The target was a DUF4919 domain-containing protein from Bacteroidota.

Target sequence: MIILEDYPFSIEQVFFTAIAYKEMDELEKSLVFFNKYYMLIETILSSGDGLSPETAMVVLNTSDEYSVINAIGFQAEMQSLTRINGKNYDIIKLFENDYNIEELYFDIDLFFGKWK

Starting minibinder sequence: MISIFALLYYLFVLLEKGRISPERVREIVSELPPEERERFSRVVERVISAAERGDEEELSRFFRSPEIFQEEMAEYFLERIRERRRR

A model of the two together, with the target as the first chain:
């Protein structure tokens, strides 16, 4: 019984919507979507530090993982899926960086297995 | 509620479109909390300077991707990591 359009807009889609309104000179609407974009990034960053499964950042889709990683200036090297204590995680391995963070954990349980 | 990132991005859009002066942007930024003023000072000055010079190519570069605030967003993330680790 899952409806086809169960997912909210991705962070990437929100950003491009903001840009589209900017190009249309609809600047107040553009601000609304820029704010949504940054609030989504900040919300995900506040949901966890990503340094362990227990403190994984919570996301609603796979593209949002990459949006967050790019927003904070990391480069993803590899993605793997793992199951820990009945919950599903994406682990994103990072290229060398100034912060010595080798990988980030994302809790994907809100959307994993919901796609048909 | 408004993200400081979104507010500054919007000011930069207004500046690009000639809807706000560089002087007014400086005034608004000067009213931010000192920590935020310091955090964004480099990117604000880059954008204002480009606008004062009429450098349309440099101004348009800032709007091609969400990466304009990468350094500032990284500092936000790292501060949250440091706060959690103090426990």
């Amino acid at each position: 019984m899952i409806i086809l359009e169960d997912y909210p807009f991705s962070i990437e889609q929100v950003f491009f919507t903001a840009i589209a309104y900017k190009e249309m000179d609809e600047l107040e609407k553009s601000l609304v979507f820029f704010n949504k974009y940054y609030m989504l990034i900040e919300t995900i960053l506040s949901s966890g530090d990503g340094l362990s499964p227990e403190t994984a950042m919570v996301v609603l889709n796979t593209s949002d993982e990459y949006s967050v990683i790019n927003a904070i200036g990391f480069q993803a090297e590899m993605q793997s899926l793992t199951r820990i204590n009945g919950k599903n995680y994406d682990i994103i391995k990072l290229f060398e960086n100034d912060y010595n963070i080798e990988e980030l954990y994302f809790d994907i349980d809100l959307f994993f297995g919901k796609w048909k | 509620m408004i993200s400081i990132f979104a507010l500054l991005y919007y000011l930069f859009v207004l500046l690009e479109k000639g809807r706000i002066s560089p002087e007014r942007v400086r005034e608004i930024v000067s009213e931010l909390p000192p920590e935020e003023r310091e955090r964004f000072s480099r990117v604000v000055e880059r954008v204002i300077s480009a606008a004062e010079r009429g450098d349309e190519e440099e101004l348009s570069r800032f709007f091609r991707s969400p990466e304009i605030f990468q350094e500032e967003m990284a500092e936000y993330f790292l501060e949250r990591i440091r706060e959690r680790r103090r426990r």

All structures were computer models, and every effect on binding was predicted from them rather than measured.

The first candidate had aspartate in place of Val13 and tyrosine in place of Met73. Val13, in the binder's first helix, had touched target Lys22, while Met73, in the fifth, had lain against target Tyr38, Ile41, Leu45, Ala71 and Ile72. Computed binding went down, and the starting design was kept. Asp13 formed a salt bridge with Lys22 and Tyr73 additionally reached target Glu42, but binder Tyr10 and Lys17 lost their packing on target Leu27. The new interactions may not have repaid that loss.

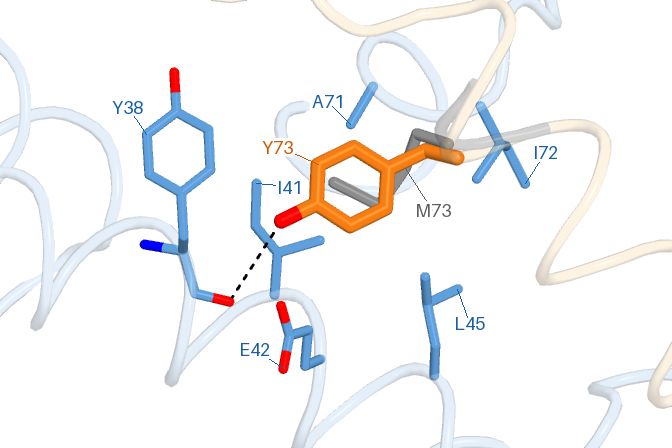
Tyrosine (new, orange) in place of Met73 (old, gray), with target residues including Tyr38, Ile41, Leu45 and Ile72 in blue. The close-ups each come from a single predicted structure, whose polar contacts are dashed; the description keeps to bonds found in a majority of the models.

The next candidate put glutamine in place of Tyr9, which had rested on target Phe34 and Tyr38, and tyrosine in place of Phe77, which had sat among target Leu45, Ile72, Phe74 and Ile101. It came out ahead in the prediction, and both replacements were carried forward. Gln9 still touched Phe34 and hydrogen-bonded to Tyr38. Tyr77 kept the hydrophobic contacts and added a hydrogen bond to the backbone of target Asp49. Gaining polar bonds while retaining most of the packing probably helped.

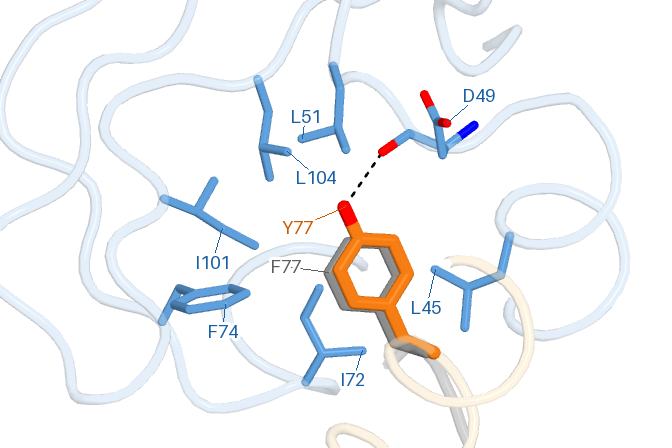
Tyrosine in place of Phe77, with target Leu45, Asp49, Ile72, Phe74 and Ile101.

Aspartate in place of Phe5 was then combined with histidine in place of Gln9. Phe5, in the first helix, had packed against target Tyr38 and Glu42, and Gln9 had engaged Phe34 and Tyr38. The pair was expected to reduce affinity sharply and was dropped. No reliable binding arrangement emerged. Exchanging an aromatic ring for a negative charge near Glu42 was a plausible cause, although histidine may have contributed.

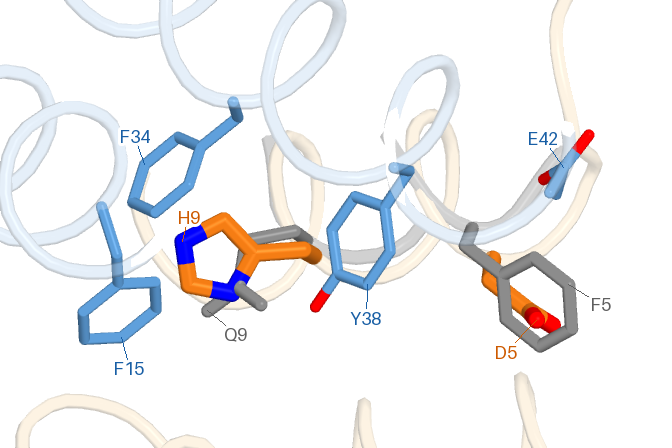
Histidine in place of Gln9 and aspartate in place of Phe5, overlaid on the earlier pose with target Phe34, Tyr38 and Glu42.

Another candidate carried valine in place of Leu14, which had only grazed target Leu27, and arginine in place of Ile81, which had packed on target Leu51. It fell far behind the best design so far in the prediction, and the binder could not be placed with confidence. A long, charged side chain may have suited Leu51 poorly, or valine may have weakened the first helix.

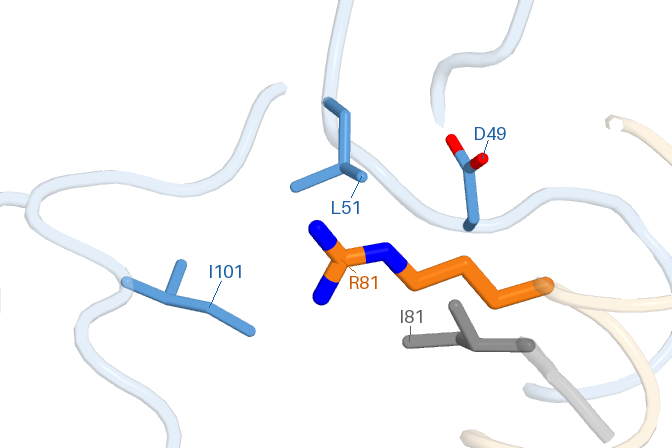
Arginine in place of Ile81, with target Asp49, Leu51 and Ile101.

Isoleucine in place of Val13 came with leucine in place of Phe63. Val13 had contacted target Lys22 and Phe34, and Phe63, in the fourth helix, had contacted target Ile19 and Lys22. Computed binding went up, making this the best design so far. Ile13 kept the same partners and Leu63 largely withdrew. Binder Arg64 gained a salt bridge with target Glu23, despite lying near the positive Lys22, and binder Pro66 exchanged packing on target Tyr37 for a backbone hydrogen bond. Fuller packing at position 13 or this local adjustment could have explained the gain.

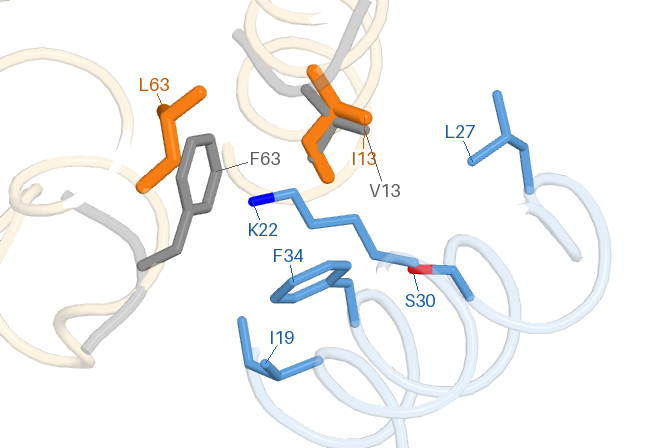
Isoleucine in place of Val13 and leucine in place of Phe63, with target Ile19, Lys22 and Phe34.

The following candidate had arginine in place of Ser65, a loop residue at the margin of target Phe15, and serine in place of Gln70, which had hydrogen-bonded to the backbone of target Asn70 and touched Gly73. Predicted binding dropped steeply, so neither was adopted. Arg65 stayed peripheral, Ser70 lost the hydrogen bond, and binder Met1 and Ser3 lost their backbone bonds to target Asn35. Serine was probably too short to fasten the start of the fifth helix.

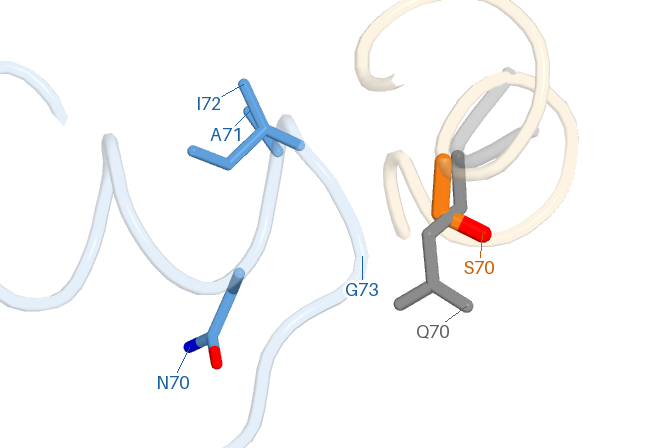
Serine in place of Gln70, with target Asn70, Ala71, Ile72 and Gly73.

Late in the fifth helix, asparagine in place of Arg80 was paired with glutamate in place of Arg84. Arg80 had bonded to the backbone of target Leu45 and touched Ser46, while Arg84 had lain on target Gly48 and formed a salt bridge with Asp49. Computed binding was essentially unchanged, and the arginines stayed. Neither new residue held a lasting contact, suggesting that these probably solvent-exposed interactions contributed little.

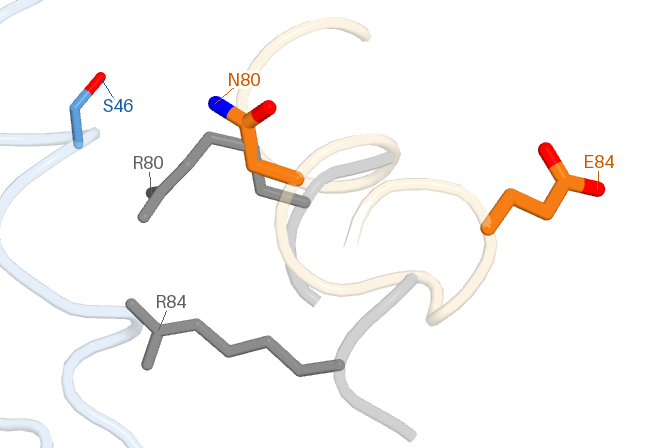
Glutamate in place of Arg84 and asparagine in place of Arg80 near target Ser46, with the old binder overlaid on the new pose.

Alanine in place of Arg64 was tested with arginine in place of Ser65. Arg64 had touched target Ile19 and paired with Glu23 close to Lys22, whereas Ser65 had only brushed target Phe15. The candidate came out level in the prediction and was not kept. Both new residues merely skirted Phe15. Relief of the repulsion from Lys22 may have offset the lost salt bridge.

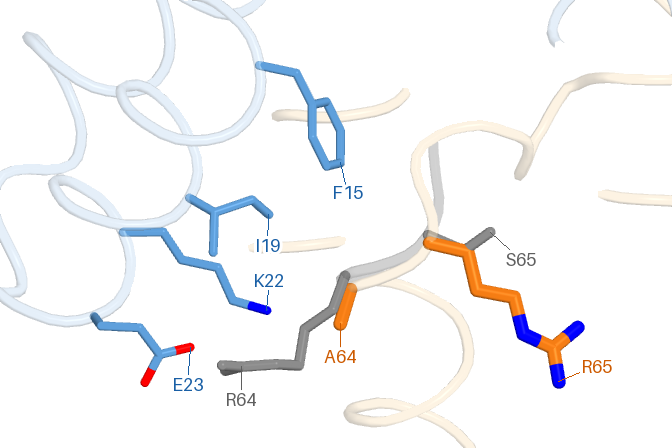
Alanine in place of Arg64 and arginine in place of Ser65, with target Phe15, Ile19, Lys22 and Glu23.

Arginine in place of Ser65 appeared again, now with alanine in place of Glu67. These loop residues had made only faint contact with target Phe15 and Asn70, respectively. The combination was expected to enhance affinity, and both replacements were retained. Arg65 remained marginal, but Ala67 settled against target Asn70, and binder Gln70 gained a further hydrogen bond to that residue. A small, uncharged side chain at 67 plausibly let the loop sit closer, though its effect was not isolated.

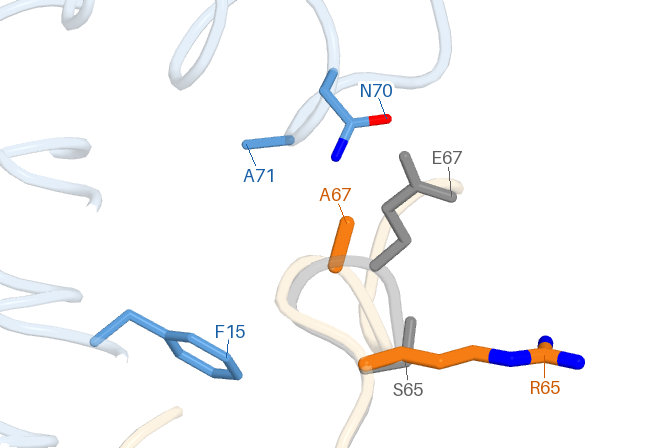
Alanine in place of Glu67 and arginine in place of Ser65, with target Phe15, Asn70 and Ala71.

The next candidate introduced arginine in place of Gln9 and valine in place of Ile81. Gln9 had touched target Phe34 and bonded to Tyr38, and Ile81 had rested on target Asp49 and Leu51. Predicted affinity held steady, leaving the best design so far unchanged. Arg9 preserved the contacts of glutamine and also packed on Tyr38, while Val81 still reached Leu51. Each apparently did the main job of its predecessor.

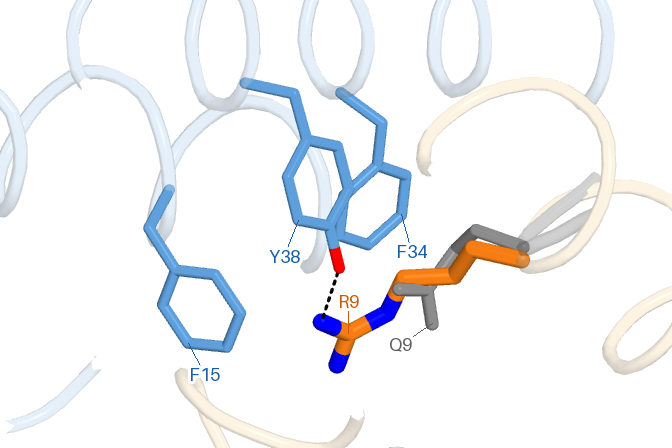
Arginine in place of Gln9, with target Phe15, Phe34 and Tyr38.

Glycine in place of Pro66 accompanied valine in place of Ile68. Pro66 had packed on target Phe15 and made a backbone hydrogen bond to Tyr37, while Ile68 had scarcely reached target Tyr38. Computed binding went down markedly, and the candidate was set aside. The binder shifted, leaving Gly66 only at the fringe of target Glu42 and Val68 without a stable partner. Binder Ala67 also left target Asn70, and binder Lys17 left Lys22. Trading rigid proline for flexible glycine may have loosened the loop.

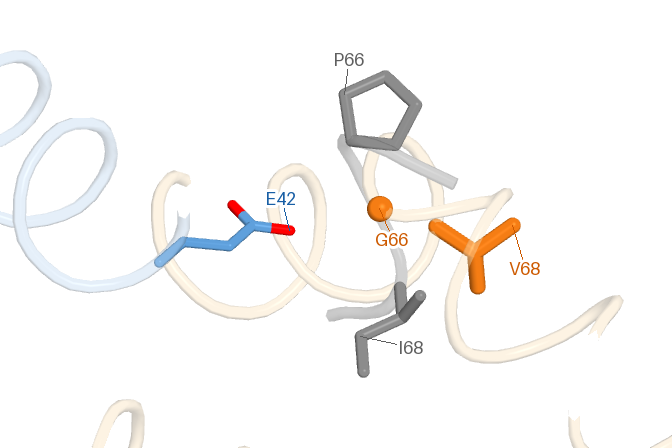
Glycine in place of Pro66 and valine in place of Ile68 near target Glu42, with the old binder overlaid on the new pose.

A further candidate had methionine in place of Phe5 and alanine in place of Phe69, a loop residue. Both rings had lain against target Tyr38, and Phe5 had also touched Glu42. It came out far behind in the prediction and was discarded. As with the earlier candidate lacking Phe5, no dependable pose was found. Aromatic packing around Tyr38 therefore seemed important, but the share of each ring was unresolved.

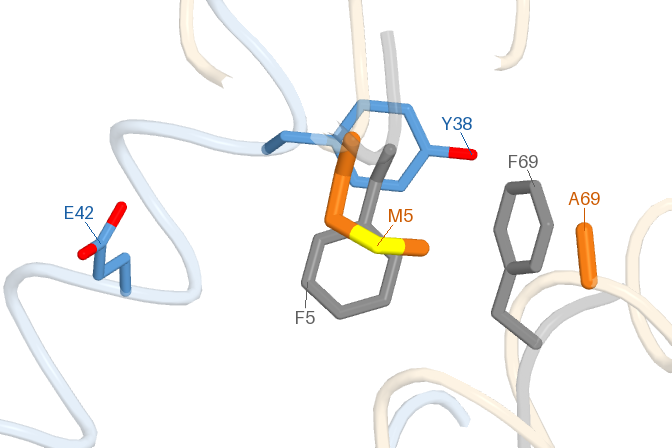
Methionine in place of Phe5 and alanine in place of Phe69, with target Tyr38 and Glu42.

Threonine in place of Ser3 was combined with methionine in place of Ala74. Ser3, near the amino terminus, had hydrogen-bonded to target Asn35 and Glu42, and Ala74, in the fifth helix, had touched target Ile72 and Tyr99. No real change in affinity was expected, and neither was kept. Thr3 traded the Glu42 bond for another to Asn35, and Met74 extended to target Phe74. Both sites seemed to tolerate extra bulk.

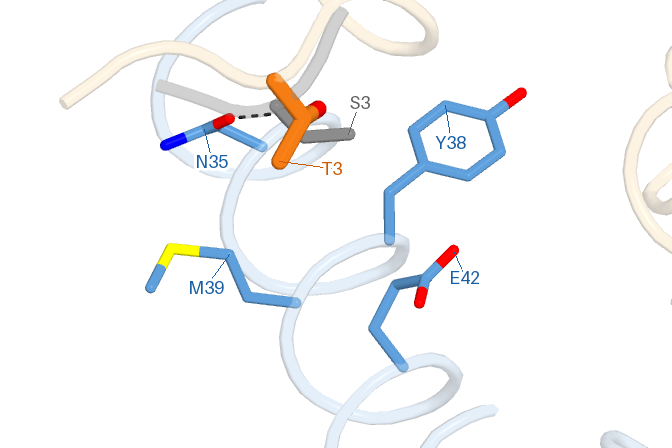
Threonine in place of Ser3, with target Asn35, Tyr38, Met39 and Glu42.

Leucine in place of Ala74 followed, together with histidine in place of Arg80. Ala74 had contacted target Ile72 and Tyr99, and Arg80 had contacted target Leu45 and Ser46. The prediction placed this candidate about even with the best design so far, which was retained. Leu74 also reached target Phe74, but His80 disengaged and binder Ile81 lost target Leu51. As with methionine, more hydrophobic contact at 74 brought no evident net benefit.

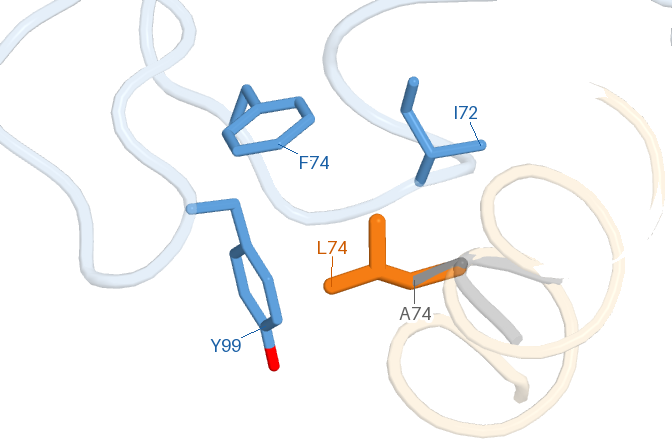
Leucine in place of Ala74, with target Ile72, Phe74 and Tyr99.

Another candidate placed tryptophan in place of Arg19 and glutamine in place of Arg65, both in loops. Arg19 had formed a salt bridge with target Asp25, and Arg65 had lightly touched target Phe15. Computed binding stayed much the same, and the replacements were not carried forward. Trp19 lay on target Leu27, perhaps compensating for the salt bridge, while Gln65 remained peripheral.

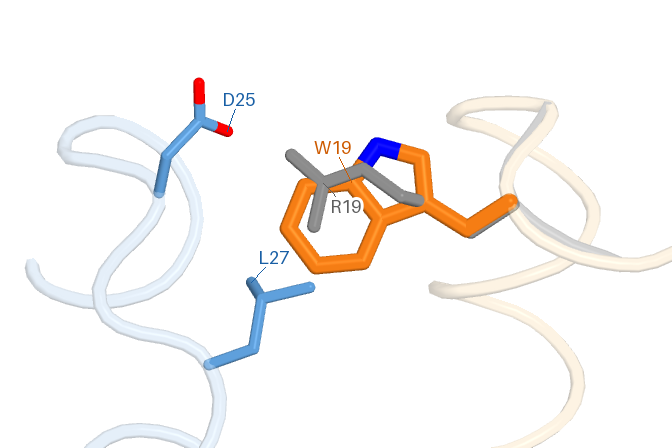
Tryptophan in place of Arg19, with target Asp25 and Leu27.

Threonine in place of Arg65 was then paired with methionine in place of Arg84. Arg65 had bordered target Phe15, and Arg84 had formed a salt bridge with target Asp49. A large reduction in affinity was predicted, and the candidate was rejected. The binder adopted a different pose, with Met84 on target Leu27 and Thr65 just reaching Glu42. The lost contacts did not explain this, since both arginines had been replaced before without a net penalty.

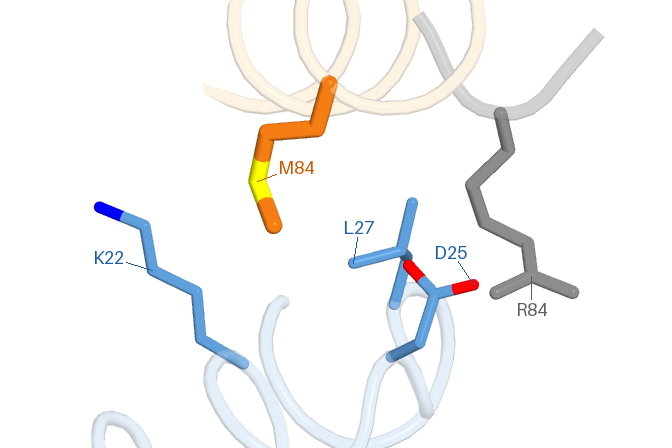
Methionine in place of Arg84, with target Lys22, Asp25 and Leu27 and the old binder overlaid on the new pose.

The best design overall carried Gln9, Ile13, Leu63, Arg65, Ala67 and Tyr77. It came out far ahead of the starting design in the prediction, with a confidently modelled interface.

Final sequence: MISIFALLQYLFILLEKGRISPERVREIVSELPPEERERFSRVVERVISAAERGDEEELSRFLRRPAIFQEEMAEYYLERIRERRRR

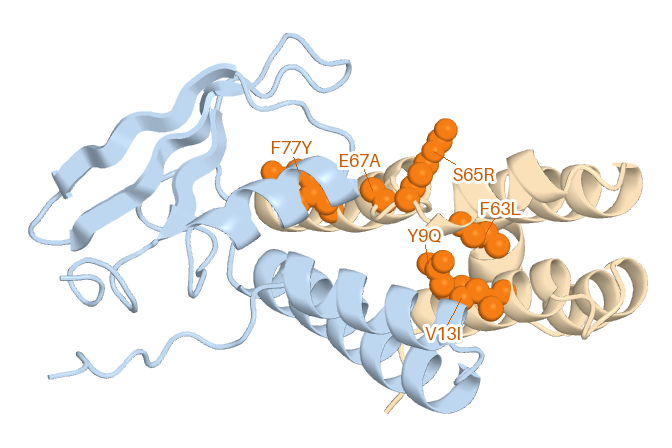
The final complex, with the target pale blue, the binder pale orange and side chains that differ from the start as orange spheres.

The predictions favored a binder that surrounded target Tyr38 with aromatic rings at 5 and 69, methionine at 73 and a long hydrogen-bonding side chain at 9. They also favored isoleucine at 13 against target Lys22 and Phe34, tyrosine at 77 to join hydrophobic packing with a bond to the target's Asp49 backbone, and a branched hydrophobic residue at 81 against target Leu51. Binder Pro66, a small residue at 67 and Gln70 appeared to secure the stretch from target Phe15 to Asn70. Positions 3, 19, 64, 74 and 80 were more permissive.

Because replacements came in pairs, individual roles remained inferences. On that basis, the predictions argued against removing the rings around target Tyr38, making position 66 flexible, shortening 70, placing aspartate at 5 or 13 or arginine at 81, and combining threonine at 65 with methionine at 84.